# Designing a nanobody against a HicB-family protein

The target is a predicted nuclease of the RNase H fold, HicB family, from Opitutus sp. GAS368.

Target sequence: MRQVVIYPGEDDQWVAVCTSLPGCISQGRTKDEAVTNTREAVVAFIEALVEDKLPVPPEKSETHVVVV

Starting nanobody, numbered sequentially along the chain: QVQLQESGGGTVQPGGSLKLSCSAAPERIDSFNLVGWFRQAPGQEREFVAGIIRVAGRTYYADSVKGRFTISRDNAMNAVYLQMNSVKAEDTAVYYCAATLYFYRDFKPEYFSYWGQGTQVTVSS

Here is the predicted structure of the unmutated complex.
Amino acid sequence: MRQVVIYPGEDDQWVAVCTSLPGCISQGRTKDEAVTNTREAVVAFIEALVEDKLPVPPEKSETHVVVV
Amino acid sequence: QVQLQESGGGTVQPGGSLKLSCSAAPERIDSFNLVGWFRQAPGQEREFVAGIIRVAGRTYYADSVKGRFTISRDNAMNAVYLQMNSVKAEDTAVYYCAATLYFYRDFKPEYFSYWGQGTQVTVSS
Repeated sequence: MRQVVIYPGEDDQWVAVCTSLPGCISQGRTKDEAVTNTREAVVAFIEALVEDKLPVPPEKSETHVVVV
Repeated sequence: QVQLQESGGGTVQPGGSLKLSCSAAPERIDSFNLVGWFRQAPGQEREFVAGIIRVAGRTYYADSVKGRFTISRDNAMNAVYLQMNSVKAEDTAVYYCAATLYFYRDFKPEYFSYWGQGTQVTVSS
């Protein structure tokens, strides 16, 4: 289970970030495409960590959005 | 606006070596999830040569360059390098550095948001 944050990016793209996997960021032409691409990216990102014998960060917490 | 700058191109004899460099500004080169080298010979499509993924440091190579070329990253020097060894006439091309903020496991040109202007590598006797 991984939480993903979605927001509009450049060039009419949507950006999706998996907050528990630093650097796991994807895009798509629609929100749904960005989610689909992120789902694939999460799997591939974790596989890369495992292949290189690096720790896989757990999903530990709720994502919160705040104004600063 | 991010700018990628290649350097190190030139003429090299068959069997020789050449080292290409890529840097970025104002962002650092190590801020991109993927950095790759592509090349384009006259009359051909731009093709993948080598790439590096930030998170794992894993490197990828086109079959045509495996064992001859090495991609590396030096964060202290703010650079990604392509070491070209045992070069062949078919390595003659314009070499492009490309980068993207997004994570992908492969290196298709359409994934890359930023491209350098290219540096010519010519392999000739």

Every structure and effect here is a structural model's prediction, plausible but never measured.

## CDR3 and CDR2

Problem: Binder F103 bonds backbone to backbone with target I25 and rests against A41, A44 and F45, while binder Y104 hydrogen-bonds to target Q27. Does replacing F with L at position 103 and Y with D at 104 hurt binding?

Solution: Yes, it is predicted to hurt, and the variant cannot be placed reliably. Losing either ring could be responsible. The starting design remains the parent sequence.

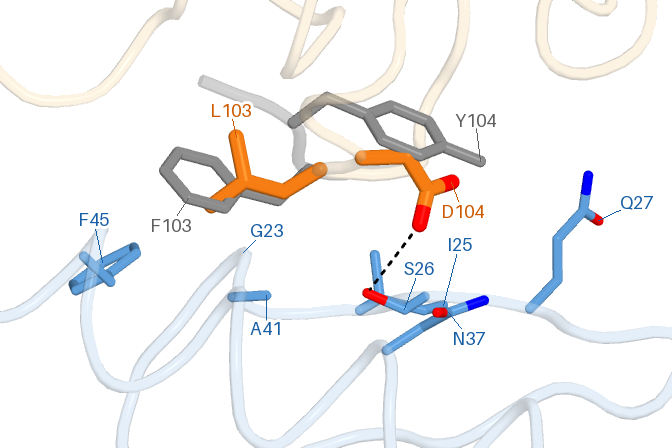
F to L at 103 and Y to D at 104 near target I25, Q27 and F45, with old side chains gray, new ones orange and target residues blue. Here and below, any dashes link polar atoms that lie close in one sampled model; the text follows the consensus of the predictions, so the two can differ.

Problem: Binder G57 has no steady contact, and Y102 lies across target V15, I25, S26 and Q27. Would G to S at 57 and Y to F at 102 make the binder better?

Solution: Probably, yes, and both carry forward. The backbone of S57 hydrogen-bonds to target D52, while F102 keeps the same strand contacts without a hydroxyl. Either replacement could explain the gain.

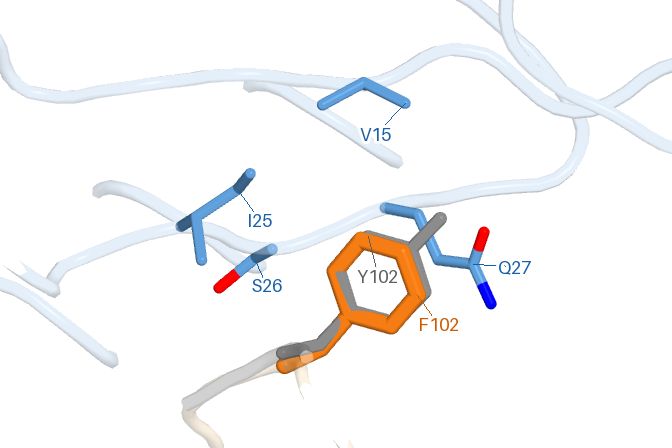
Y to F at 102 beside target V15, I25, S26 and Q27.

Problem: Binder A56 sits against target A48 and D52, and L101 grazes target I25. Does A to R at 56 with L to P at 101 reduce binding?

Solution: Yes, predicted binding falls sharply, with no dependable pose. Arginine may crowd the helix, or proline may distort CDR3.

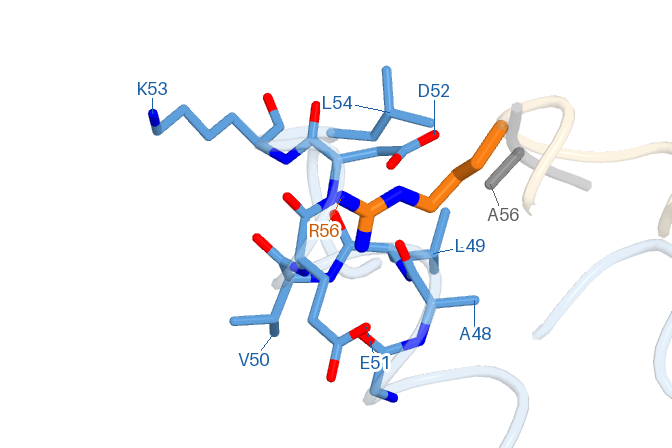
A to R at 56, laid onto the earlier pose, near target A48 and D52.

Problem: Binder F102 covers target V15 and I25 through Q27. Does F to R at 102 hurt binding?

Solution: Yes, badly, in the prediction, and no clear complex emerges. This partly hydrophobic strand surface probably suits a flat ring better than a flexible, charged chain.

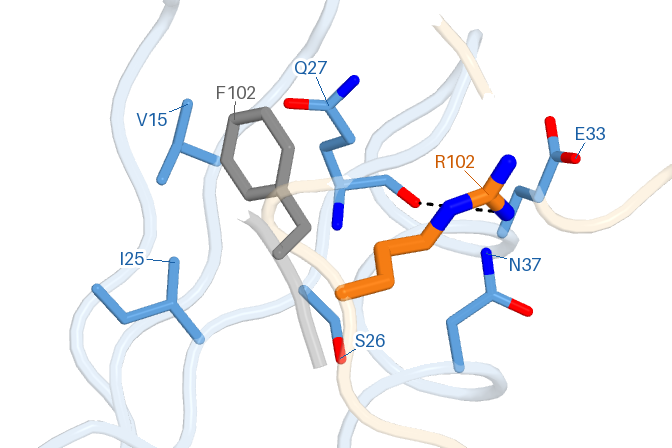
F to R at 102 near target V15, I25 and Q27.

Problem: Binder R54 brushes target G23, and Y104 now only skims target Q27 and N37. Would R to T at 54 and Y to D at 104 improve the binder?

Solution: Probably not; it looks far worse, and its placement is uncertain. Such light contacts hardly explain the loss, though both rounds with D104 have gone poorly.

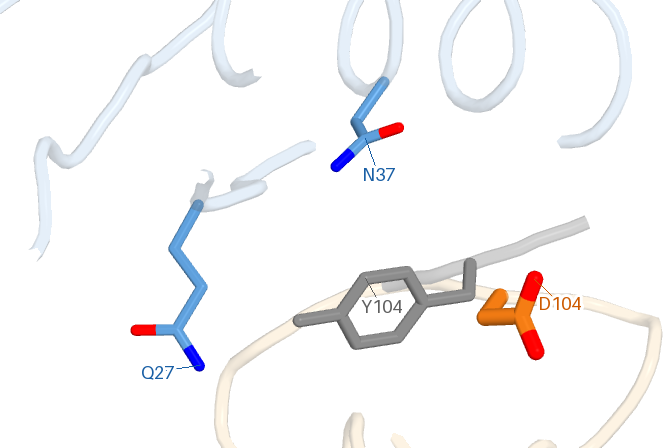
Y to D at 104 near target Q27 and N37.

## CDR1 and the middle of CDR3

Problem: Binder N33 hydrogen-bonds to the backbone of target G23. Does N to Y at 33 reduce binding?

Solution: Yes, a large drop is predicted, with no trustworthy pose. Tyrosine is probably too bulky to take over the short amide's bond.

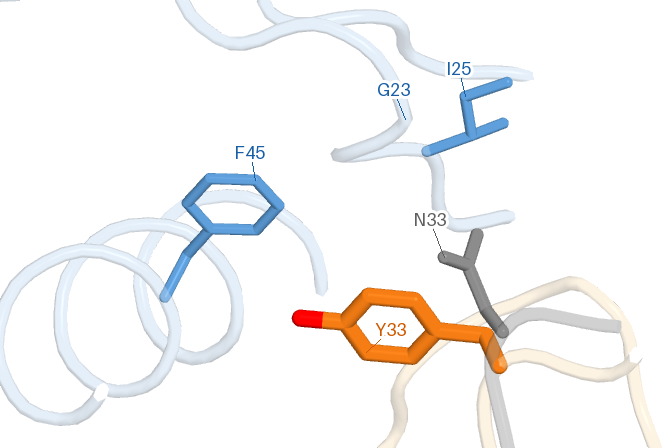
N to Y at 33 near target G23, I25 and F45.

Problem: Binder F103 makes backbone hydrogen bonds to target I25 and S26, with its ring against A41, A44 and F45. Does F to I at 103 hurt binding?

Solution: No, it is predicted to help greatly, and I103 joins the parent sequence. It keeps those bonds and touches target C24, A41 and F45. Elsewhere, binder S57 adds a side-chain bond to target D52, Y104 bonds to Q27, and R105 shifts from A44 to V43. Isoleucine favors an extended backbone and may fit better between strand and helix.

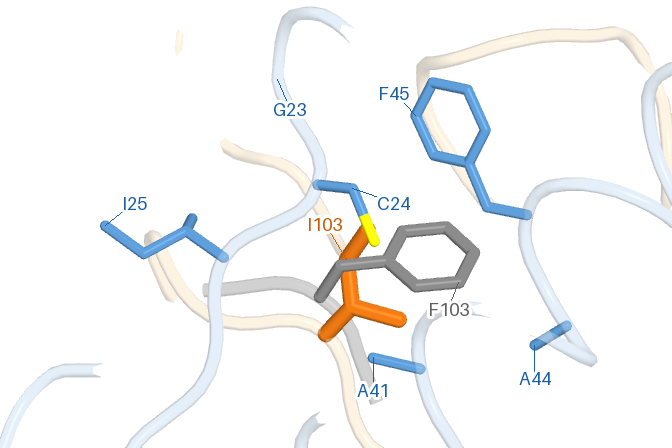
F to I at 103 among target C24, I25, A41 and F45.

Problem: Binder F102 covers the target's strands, and I103 nestles against target C24, A41 and F45. Would F to Y at 102 and I to V at 103 make the binder better?

Solution: Probably not; it looks much worse. Y102 misses target V15, and V103 loses C24, F45 and the S26 bond, keeping I25 and A41. Valine may be too short, though the hydroxyl could also contribute.

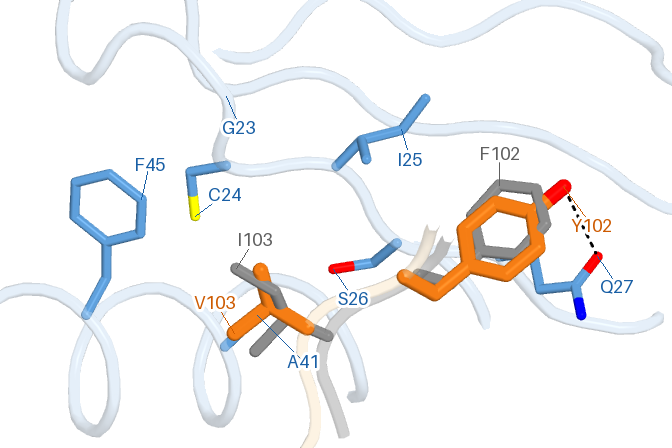
I to V at 103 and F to Y at 102 near target I25, S26, A41 and F45.

Problem: Binder L101 lightly touches target I25, and Y104 hydrogen-bonds to target Q27. Does L to D at 101 with Y to I at 104 reduce binding?

Solution: Yes, steeply, according to the model, which finds no convincing arrangement. A charge beside hydrophobic I25 or the missing ring could be the cause.

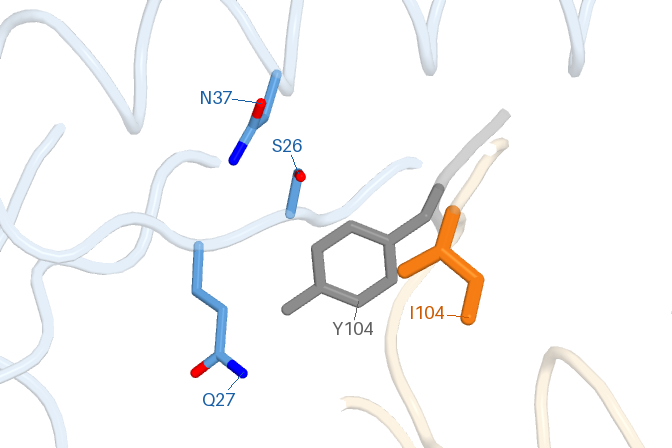
Y to I at 104 near target S26, Q27 and N37.

## Along the target's helix and G23 loop

Problem: Binder S57 bonds to target D52 through both backbone and side chain. Does S to K at 57 hurt binding?

Solution: Yes, predicted binding weakens. Only the backbone bond survives, and binder I103 loses target C24. Despite its opposite charge, lysine forms no salt bridge with D52, perhaps because it is too long.

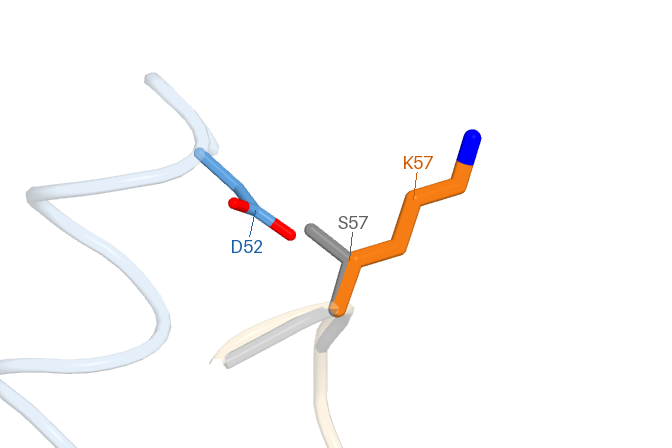
S to K at 57 beside target D52.

Problem: Binder N33 still bonds to target G23. Would N to Y at 33 improve the parent sequence now that it carries I103?

Solution: Probably not; again it looks far worse and cannot be positioned with confidence. The apparent need for a small polar residue persists.

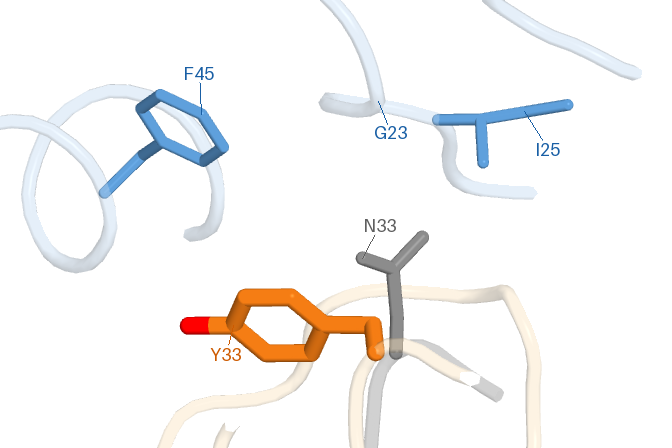
N to Y at 33 beside target G23, I25 and F45.

Problem: Binder R58 forms salt bridges with target E47 and E51 and leans on A48, while Y104 bonds to target Q27. Does R to L at 58 with Y to L at 104 reduce binding?

Solution: Yes, it is expected to fall heavily, and the pose is unresolved. Leucine can supply neither salt bridges nor a side-chain hydrogen bond, so either loss may matter.

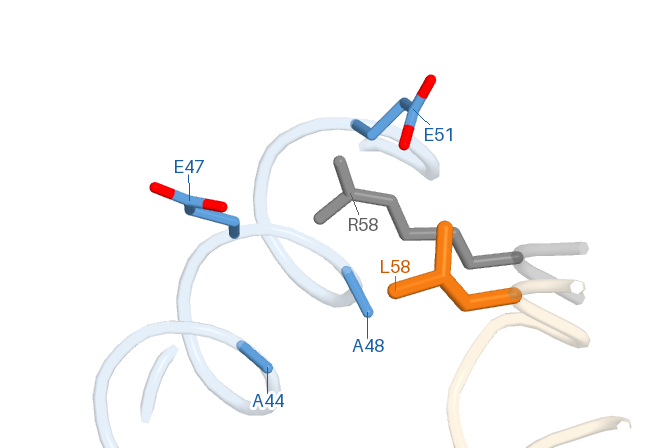
R to L at 58 near target E47, A48 and E51.

Problem: Binder Y104 bonds to target Q27, while D106 has no lasting contact. Does Y to F at 104 with D to E at 106 hurt binding?

Solution: No, the model says it helps, and both enter the parent sequence. F104 rests on target N37, and E106 stays clear of the target. The ring may matter more than its hydroxyl, although neither replacement is tested alone.

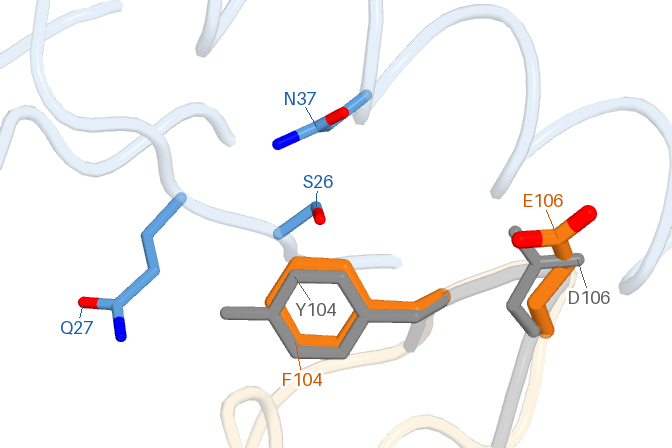
Y to F at 104 and D to E at 106, with target S26, Q27 and N37.

Problem: Binder F104 rests on target N37, while R105 lies along target E40 and V43 and forms a salt bridge with E47. Would F to L at 104 and R to H at 105 make the binder better?

Solution: Probably not; it looks much worse, with no credible pose. The ring is gone, and histidine, shorter and mostly neutral, is unlikely to sustain the salt bridge.

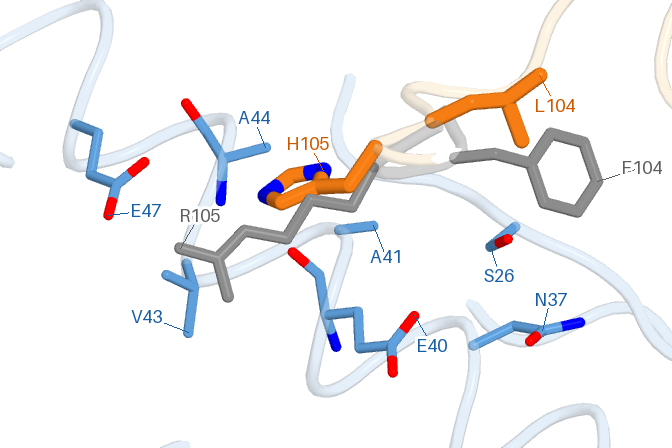
R to H at 105 and F to L at 104, laid onto the earlier pose, near target N37, E40, V43 and E47.

## CDR2 and the helix end

Problem: Binder V55 sits on target F45 and L49, and S57 bonds to target D52. Does V to R at 55 with S to H at 57 reduce binding?

Solution: Yes, a severe loss is predicted. H57 keeps the D52 bonds, but R55 merely brushes target P22, D52 and L54, and binder A56 loses D52. Leaving the hydrophobic patch is the likelier cause, though histidine's bulk may contribute.

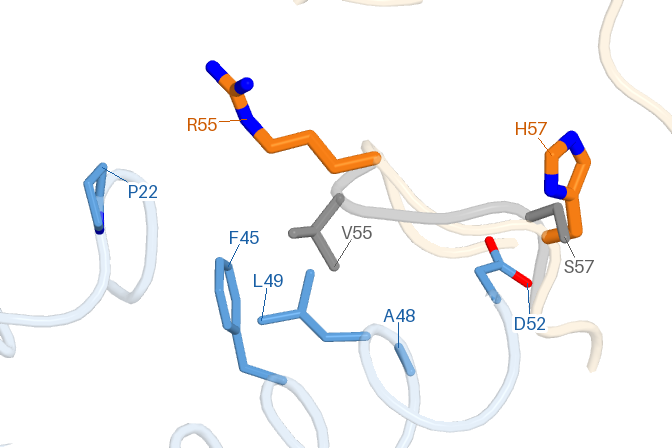
V to R at 55 and S to H at 57 near target F45, L49 and D52.

Problem: Binder Y60 has no steady contact with the target. Does Y to W at 60 hurt binding?

Solution: No, predicted binding is essentially unchanged, and the parent sequence keeps Y60. Tryptophan makes no steady contact either, which probably explains the tolerance.

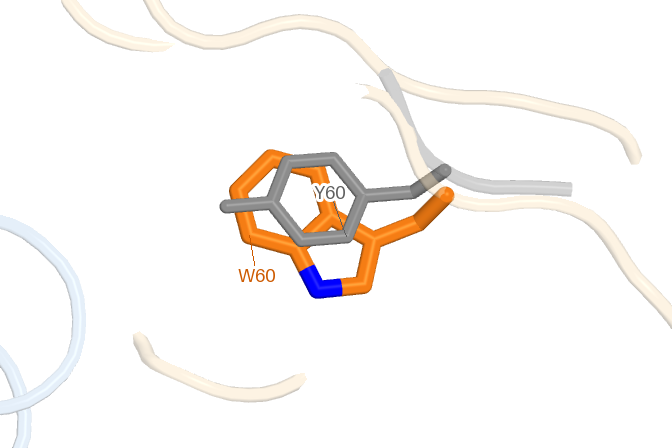
Y to W at 60, with no target residue close enough to draw.

Problem: Binder S57 holds target D52 by backbone and side chain. Would S to L at 57 make the binder better?

Solution: Probably not; it looks worse and is dropped. L57 loses steady contact altogether, presumably because a hydrophobic side chain offers the carboxylate nothing.

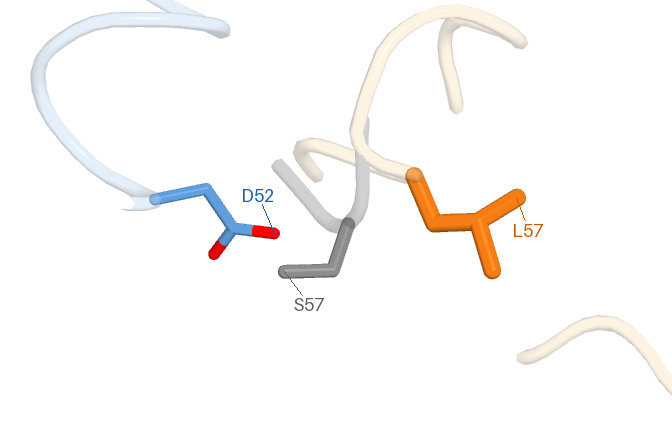
S to L at 57 beside target D52.

## What the target wants

The best design carries S57, F102, I103, F104 and E106. It is predicted to bind far better than the start, with a confidently modelled interface.

Final sequence: QVQLQESGGGTVQPGGSLKLSCSAAPERIDSFNLVGWFRQAPGQEREFVAGIIRVASRTYYADSVKGRFTISRDNAMNAVYLQMNSVKAEDTAVYYCAATLFIFREFKPEYFSYWGQGTQVTVSS

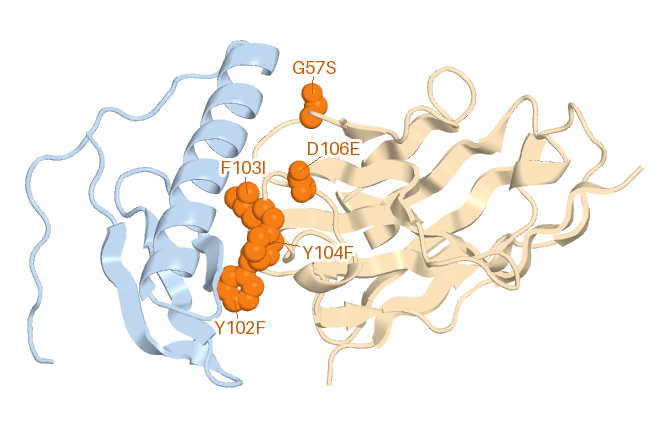
The final complex, target pale blue and binder pale orange, with side chains that differ from the start as orange spheres.

In CDR3, the predictions favor a ring at 102 over the target's strands, isoleucine at 103 against target A41 and F45 with backbone bonds to I25 and S26, and a ring at 104 on target N37. Elsewhere they favor small polar binder residues: N33 for target G23 and S57 for target D52. The best design also keeps V55 on target F45 and L49, compact A56 against the helix, and R58 and R105 facing its glutamates, though these are only ever changed in pairs with other replacements.

The predictions argue against arginine at 102, tyrosine at 33, and lysine or leucine at 57. Less certainly, since other replacements come along, they discourage valine at 103, proline or aspartate at 101, arginine at 55 or 56, removing the arginine at 54, 58 or 105, and losing the ring at 104.